The target is a bacterial toxin of the RelE/StbE addiction module family. Its site is largely helical, with one stretch rich in lysine and arginine, another mixing polar and nonpolar residues, and a strand alongside.

Target sequence: MTVRQTSQFKKELKKARKQGKEMAAMDKAVSLLQNCEALPPKFKDHALTGDWKGYRECHLSPDWLLVYMIENDVLVLTLTRTGSHAEIFGK

Starting antibody Fv: VH: QVQLVQSGAELKKPGASVKLSCKASGYTSEERLISWVKQATGQGLEWIGEIDPDDGDTYYNEKFKGRATLTADKSTSTAYMELRSLRSEDSAVYFCARNSEGQAMDIWGTGTTVTVSS VL: DIQMTQSPSSLSASVGDRVTITCKASDHLFIIFAWYQQKPGQAPRLLISGATTLQTGVPSRFSGSGTGKDYTLTISSLQPEDFATYYCQQISFFIATFGGGTKVEIK

Predicted starting complex, target first:
């Protein structure tokens, strides 16, 4: 699966790195998704609803999320957002 | 049309420092990562590091960490690489390249030759 | 650090031959991947981004494939202008690594 990143995701990933977040968690999650493998239960991976319909989220660590989208017809994984619930969803 | 214009050839002695420049022209100024790549004569490409000119964030190959310093001047659209404590094995062509959104290096400068000779 | 093992380091081929070059990543499962061509005295040229996406102006005889740690560049019918050195590249968390290169020479 081809991996793409949004401009917003790249900015948020830089912020997470500066905050000392463990990049191994992101690497693990994205690697599994890229290879079309299910995420382990600890990631609490699930579909989003409402304004985020068509997107998924998983939990990389306490209050650190990855929001992503998969387009199965073209085999593209788009890394859309990463950060805390408040940063992504405004609460 | 985007171009990366690099500074001219440098002749240095061991122990000296060199500061190379890479000026972007033709940009609509949006997120533009600048990478630096070394190629010694007859050798492959070696990534040195990358800078985001918008916030000054830098990323380095561990091999060059502590000797290479990447900086940028957003007002002049110019990125710089300083390499300190030069040795003969630092003799190489040094390229700058635009890393398009962290996906690939789509635009390259023509390179700057650095010669370190005792 | 991610290492890229590129194979072969050199090959000799004739015009019209099918050429295959491979790269294998050492440790990371997450890879943003590209292929470059370089002719003597010139800067590298981007051929393929995202492992499979041909850049504008790159002939359709070039193709990229691969997933996980294993990636392949194929030239379906070698042309005189394709005699060059080819490099793979990966990017992981803003760190990039080139493969060692493959020199394609006239047989």
């Amino acid at each position: 699966m081809t991996v793409r990143q949004t401009s917003q995701f790249k900015k948020e990933l830089k912020k997470a790195r500066k905050q000392g977040k463990e990049m191994a968690a992101m690497d693990k999650a994205v690697s599994l998704l890229q290879n079309c493998e299910a995420l382990p239960p600890k990631f609490k991976d699930h579909a989003l609803t409402g304004d985020w319909k068509g997107y998924r989220e998983c939990h990389l660590s306490p209050d650190w999320l990855l929001v992503y989208m998969i387009e199965n017809d073209v085999l593209v994984l788009t890394l859309t957002r990463t950060g805390s619930h408040a940063e992504i969803f405004g609460k | 049309q985007v171009q990366l214009v690099q500074s001219g050839a440098e002749l240095k002695k061991p122990g000296a420092s060199v500061k190379l420049s890479c000026k972007a022209s033709g940009y609509t100024s949006e997120e533009r990562l600048i990478s630096w790549v070394k190629q010694a004569t007859g050798q492959g490409l070696e990534w040195i590091g990358e800078i985001d000119p918008d916030d000054g964030d830098t990323y380095y190959n561990e091999k060059f960490k502590g000797r290479a310093t990447l900086t940028a001047d957003k007002s002049t659209s110019t990125a710089y690489m300083e390499l300190r404590s030069l040795r003969s094995e630092d003799s190489a062509v040094y390229f700058c390249a635009r890393n398009s959104e962290g996906q690939a290096m789509d635009i390259w400068g023509t390179g700057t030759t650095v010669t370190v000779s005792s | 650090d991610i290492q890229m093992t590129q194979s072969p380091s050199s090959l000799s081929a004739s015009v019209g031959d099918r050429v295959t070059i491979t790269c294998k990543a050492s440790d990371h499962l997450f890879i943003i991947f590209a292929w470059y061509q370089q002719k003597p005295g010139q800067a590298p040229r981007l051929l393929i981004s995202g492992a499979t996406t041909l850049q504008t102006g790159v002939p359709s005889r070039f193709s990229g494939s691969g997933t996980g740690k294993d990636y392949t560049l194929t030239i379906s019918s070698l042309q005189p202008e394709d005699f060059a050195t080819y490099y793979c590249q990966q990017i992981s968390f803003f760190i990039a690594t080139f493969g060692g290169g493959t020199k394609v020479e006239i047989k």

Numbering runs sequentially along each chain. H: and L: mark the antibody's heavy and light chains, and unprefixed residues belong to the target. All structures and binding effects here are computed, and none has been measured in a laboratory.

The starting heavy chain supplies charge: H:E31 pairs with K11, H:D52 and H:D55 with K14, H:D57 with K18, and H:E101 with K10, while H:Y59 rests against R17. The light chain supplies hydrophobic rings, L:F30, L:F93 and L:F94. Each mutant is compared with the template, the best design so far.

We begin with L to I at position L:29 and F to L at position L:93. Predicted affinity decreases. In the template, L:L29 in CDR-L1 only grazes D27, S31 and Q34, while L:F93 in CDR-L3 lies against L13, M23, M26 and D27. Leucine may fill that space less well, but the mutant has no reliable pose, and the two mutations cannot be separated.

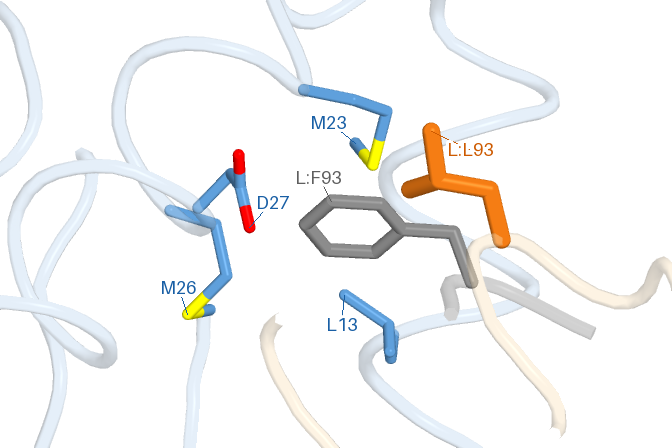
F to L at position L:93 near L13, M23, M26 and D27, with the old side chain gray, the new one orange and target residues blue. Throughout, dashed lines are the polar contacts of just the one model drawn; the description keeps to bonds found in a majority of the models.

Now pair L to I at position L:29 with F to Y at position L:93. Computed binding goes down sharply. Tyrosine keeps the ring but brings a hydroxyl to a mostly nonpolar patch, and isoleucine moves a branch next to the backbone. Again the placement is too uncertain to read contacts.

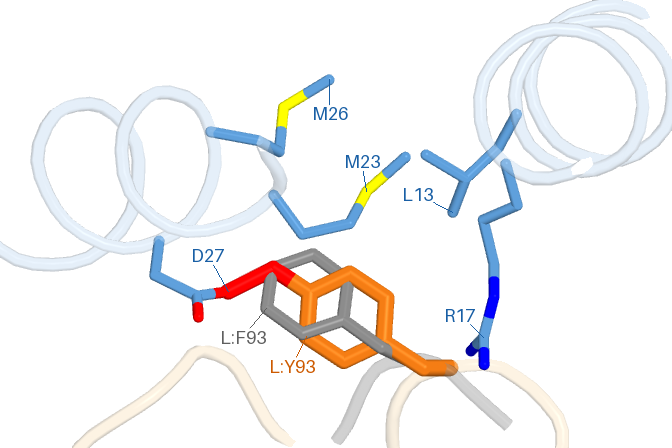
F to Y at position L:93, with L13, R17, M23, M26 and D27.

Alone, F to Y at position L:93 is predicted to destabilize the complex. No dependable pose emerges, though a hydroxyl buried without a partner would be a plausible cost. The loss is smaller than in the double mutant, suggesting that L:I29 adds its own penalty there.

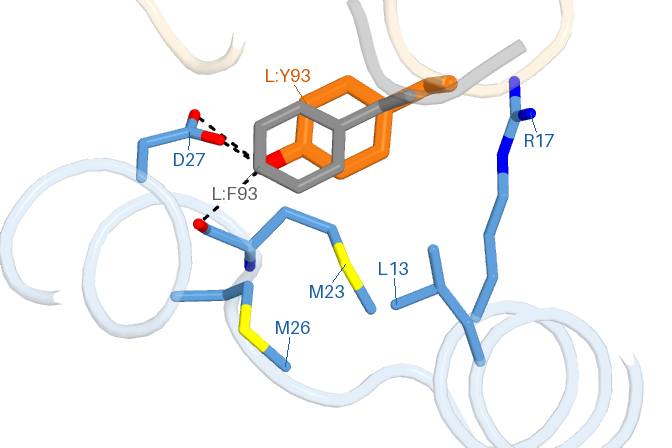
F to Y at position L:93 beside L13, R17, M23, M26 and D27.

With I to V at position L:31, predicted affinity is about unchanged. L:I31 makes a backbone hydrogen bond to Q34, whereas the shorter valine only brushes that residue. The difference seems to matter little, and the template stays.

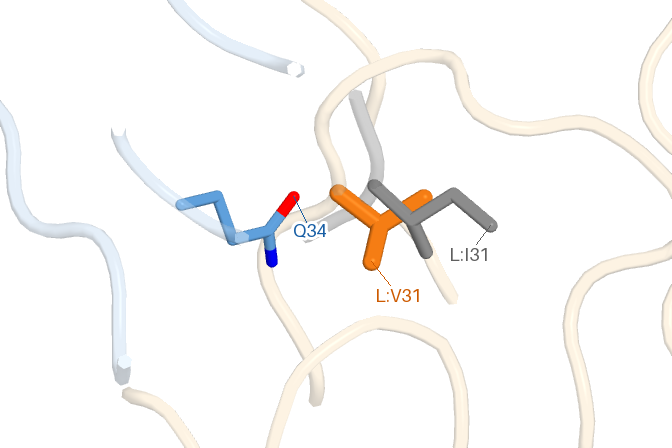
I to V at position L:31, next to Q34.

Next comes I to F at position L:32, and predicted affinity increases. The isoleucine in CDR-L1 hardly reaches Q5, but the larger ring settles against V3 on the strand. Elsewhere, L:I31 gains V3, L:L29 meets K28, and H:T58 forms a backbone hydrogen bond to R17. Some packing is lost: L:F30 with V30, L:F93 with D27, and L:F94 with K14. The benefit may come from both the new nonpolar contact and this resettling. This mutant becomes the template.

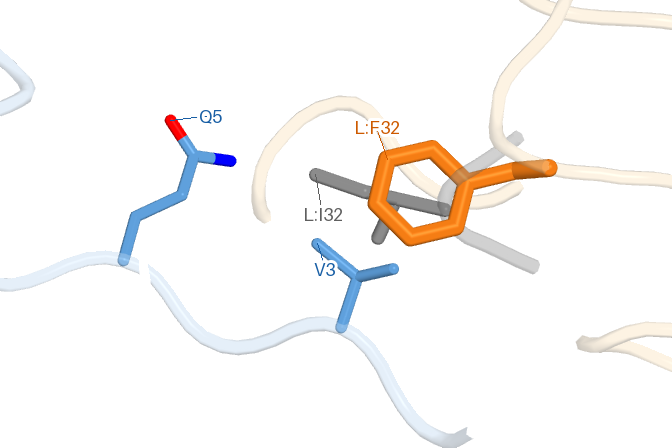
I to F at position L:32, with V3 and Q5.

The mutation S to Y at position L:92 is predicted to destabilize the complex. The CDR-L3 serine is barely in contact with D27, and tyrosine presses against it, but the antibody shifts. Although L:L29 and H:E101 gain contacts, the backbone bonds from H:T58 to R17 and L:F30 to S31 disappear, as does the packing of L:I31 on V3. The ring probably cannot fit without displacing its neighbors.

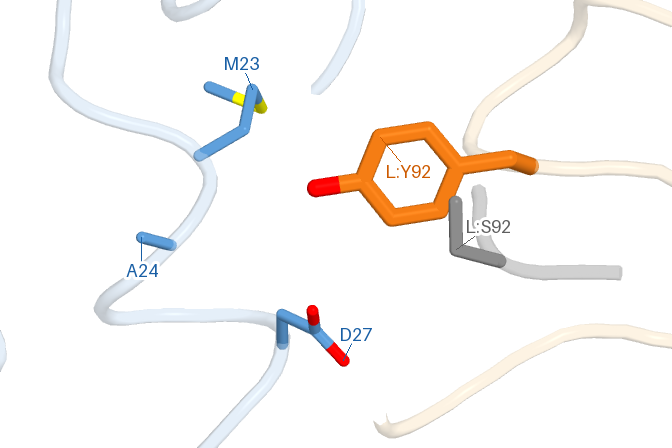
S to Y at position L:92, with M23, A24 and D27.

Combine E to W at position H:31 with I to N at position L:31, and computed binding goes down. H:E31 in CDR-H1 has only a faint contact with K10 in this template, and tryptophan finds no lasting partner. L:N31 keeps the backbone bond to Q34 and leans on it, but gives up isoleucine's packing against V3 and V30. Losing either the acid or the hydrophobic contact could explain the result.

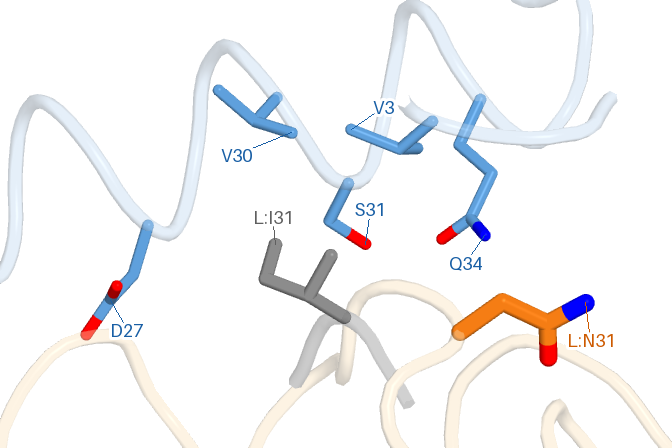
I to N at position L:31, with V3, D27, V30, S31 and Q34.

For F to N at position L:93, predicted affinity decreases greatly. The template's phenylalanine now sits among F9, L13, M26, V30 and L79, a hydrophobic pocket. Asparagine instead hydrogen bonds to R17 and touches M23. The new polar contact apparently cannot repay the cost of vacating the pocket.

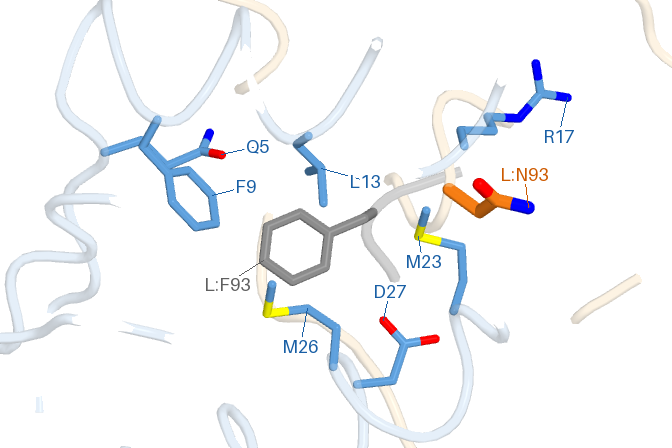
F to N at position L:93, with F9, L13, R17, M23 and M26 among the target residues drawn.

Take D to G at position H:106 together with I to V at position L:31. Computed binding stays about level, so the template is kept. Neither residue at H:106, in CDR-H3, holds a target contact. Valine preserves the packing against V3 and V30 and the bond to Q34, so a smaller branched hydrophobe seems sufficient.

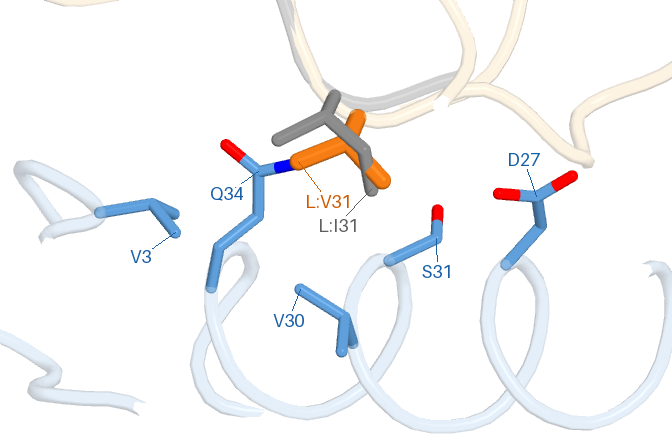
I to V at position L:31, with V3, D27, V30, S31 and Q34.

Together, F to S at position L:30 and S to Q at position L:92 are predicted to stabilize the complex greatly. L:S30 keeps the bond to S31, which uses the backbone and needs no ring. L:Q92 reaches D27, packing against it and forming a hydrogen bond, as suits a flexible amide facing a carboxylate. In addition, H:D57 gains a salt bridge to K14, L:D27 gains one to K28, and L:H28 contacts L32. Neither mutation can be credited alone, and both enter the template.

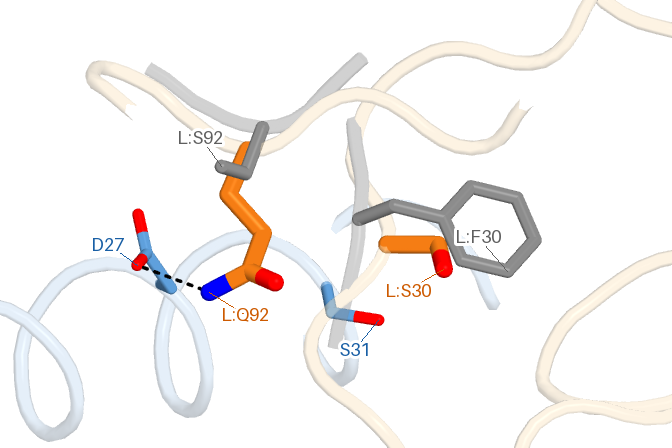
F to S at position L:30 and S to Q at position L:92, with D27 and S31.

What about F to I at position L:32, restoring the original residue? Computed binding goes down steeply, and the pose becomes unreliable. L:F32 only skims V3 in this template, so its direct contact does not explain the size of the effect. The ring may help support the surrounding loops.

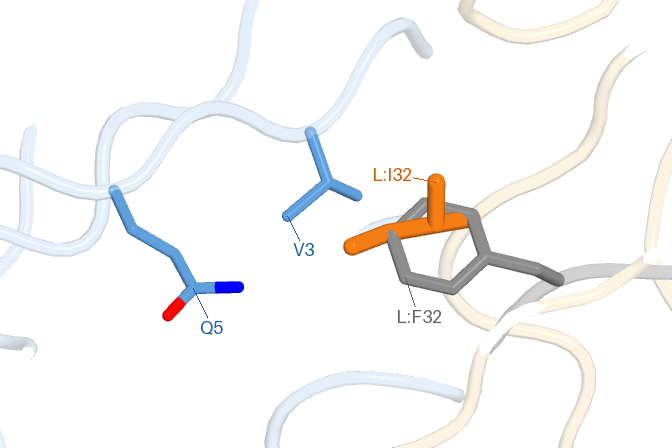
F to I at position L:32, with V3 and Q5.

With D to W at position H:57 and D to E at position L:27, predicted affinity decreases markedly. L:E27 retains the salt bridge to K28. In CDR-H2, tryptophan trades the bridges to K14 and K18 for packing against R17 and M23. Meanwhile H:D55 loses K14, and H:T58 and H:Y59 lose R17. Disruption of this loop is the likelier cause, though the mutations are not tested separately.

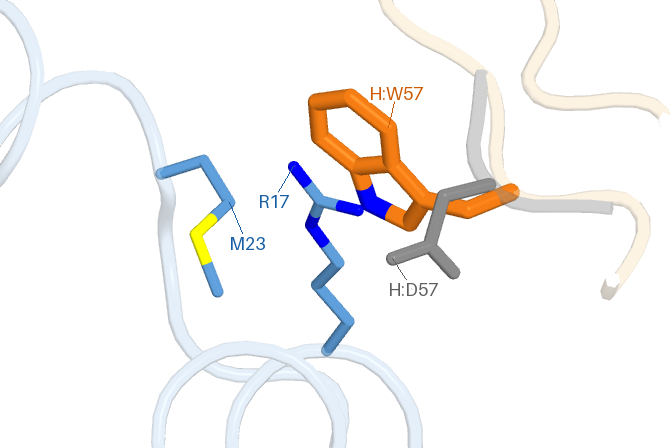
D to W at position H:57 near R17 and M23, with the old binder superimposed on the new pose.

The pair D to N at position H:52 and Y to L at position H:59 is predicted to destabilize the complex severely. It removes the charge that pairs with K14 and the ring that lies along R17, both in CDR-H2. Either could matter, and without a trustworthy pose we can say no more.

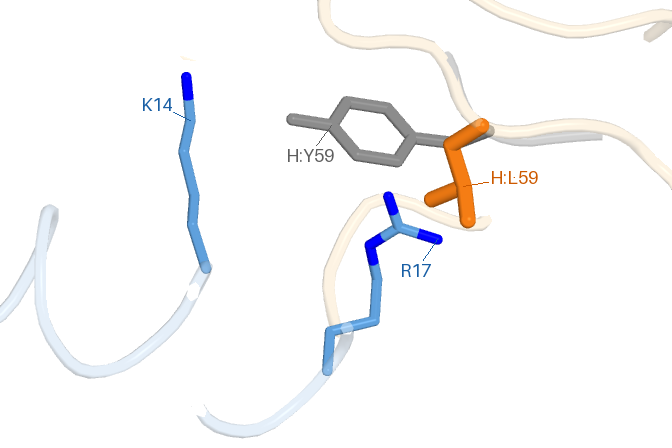
Y to L at position H:59 near K14 and R17, with the mutant superimposed on the template's pose.

After Y to G at position H:59 and S to N at position L:30, computed binding goes down. L:N30 maintains the backbone bond to S31, but glycine scarcely touches R17. H:D57 switches its salt bridging from K14 and K18 to R17. The tyrosine may therefore help organize these charges, although a cost from asparagine is not excluded.

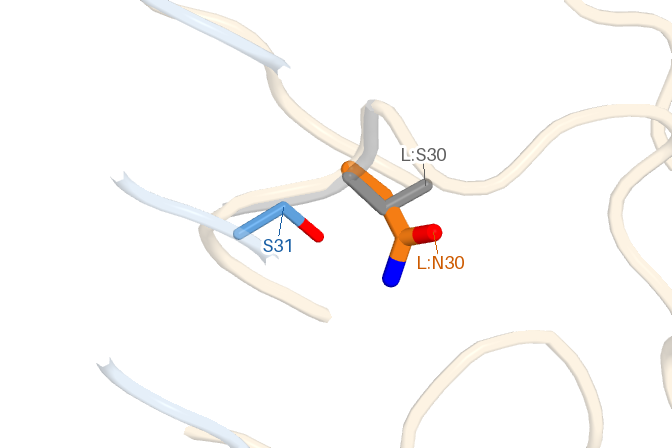
S to N at position L:30, next to S31.

Consider T to S at position H:58 with F to Y at position L:93. Predicted affinity decreases sharply. Serine loses threonine's backbone bond to R17. L:Y93 still contacts L13 and M26, but no longer F9, V30 or L79, and its backbone bond to D27 is gone. The antibody shifts, also breaking the links from L:D27 to K28 and L:I31 to Q34. This agrees with the earlier tyrosine result, though H:S58 may contribute.

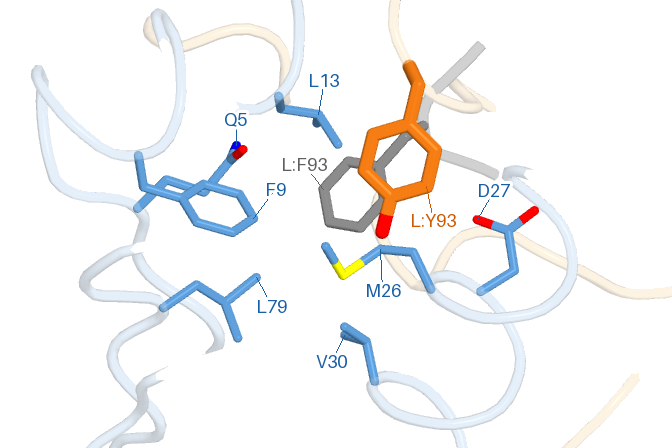
F to Y at position L:93, with F9, L13, M26, D27, V30 and L79 among the target residues drawn.

The best design carries F to S at position L:30, I to F at position L:32 and S to Q at position L:92. Its predicted affinity is far above that of the start, and its interface is modelled with confidence.

Final sequence: VH: QVQLVQSGAELKKPGASVKLSCKASGYTSEERLISWVKQATGQGLEWIGEIDPDDGDTYYNEKFKGRATLTADKSTSTAYMELRSLRSEDSAVYFCARNSEGQAMDIWGTGTTVTVSS VL: DIQMTQSPSSLSASVGDRVTITCKASDHLSIFFAWYQQKPGQAPRLLISGATTLQTGVPSRFSGSGTGKDYTLTISSLQPEDFATYYCQQIQFFIATFGGGTKVEIK

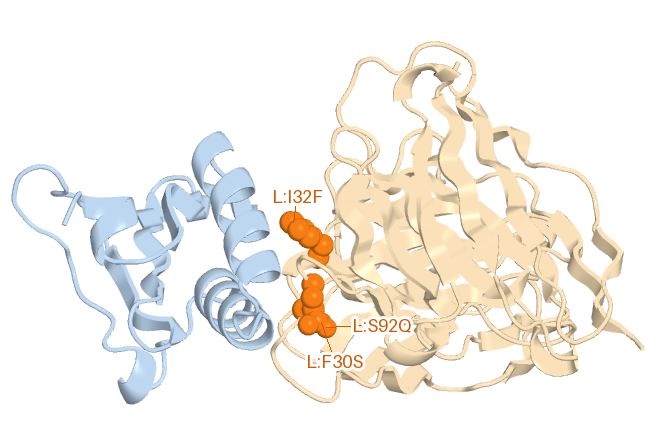
The whole final complex, with the target pale blue, the binder pale orange and the side chains that differ from the start as orange spheres.

For this target, the predictions favor phenylalanine at L:93 in the pocket of F9, L13, M26, V30 and L79, with L:F94 packing nearby and another phenylalanine at L:32. Along the helix from D27 to Q34, they favor glutamine at L:92 together with serine at L:30, isoleucine or valine at L:31, and an acid at L:27 opposite K28. Facing K14, R17 and K18, they favor keeping the aspartates at H:52, H:55 and H:57 beside H:T58 and H:Y59, although the evidence there comes from paired mutations. They disfavor polar groups at L:93, a bulky ring at L:92, a return to isoleucine at L:32, and changes that strip CDR-H2 of its charge or its tyrosine.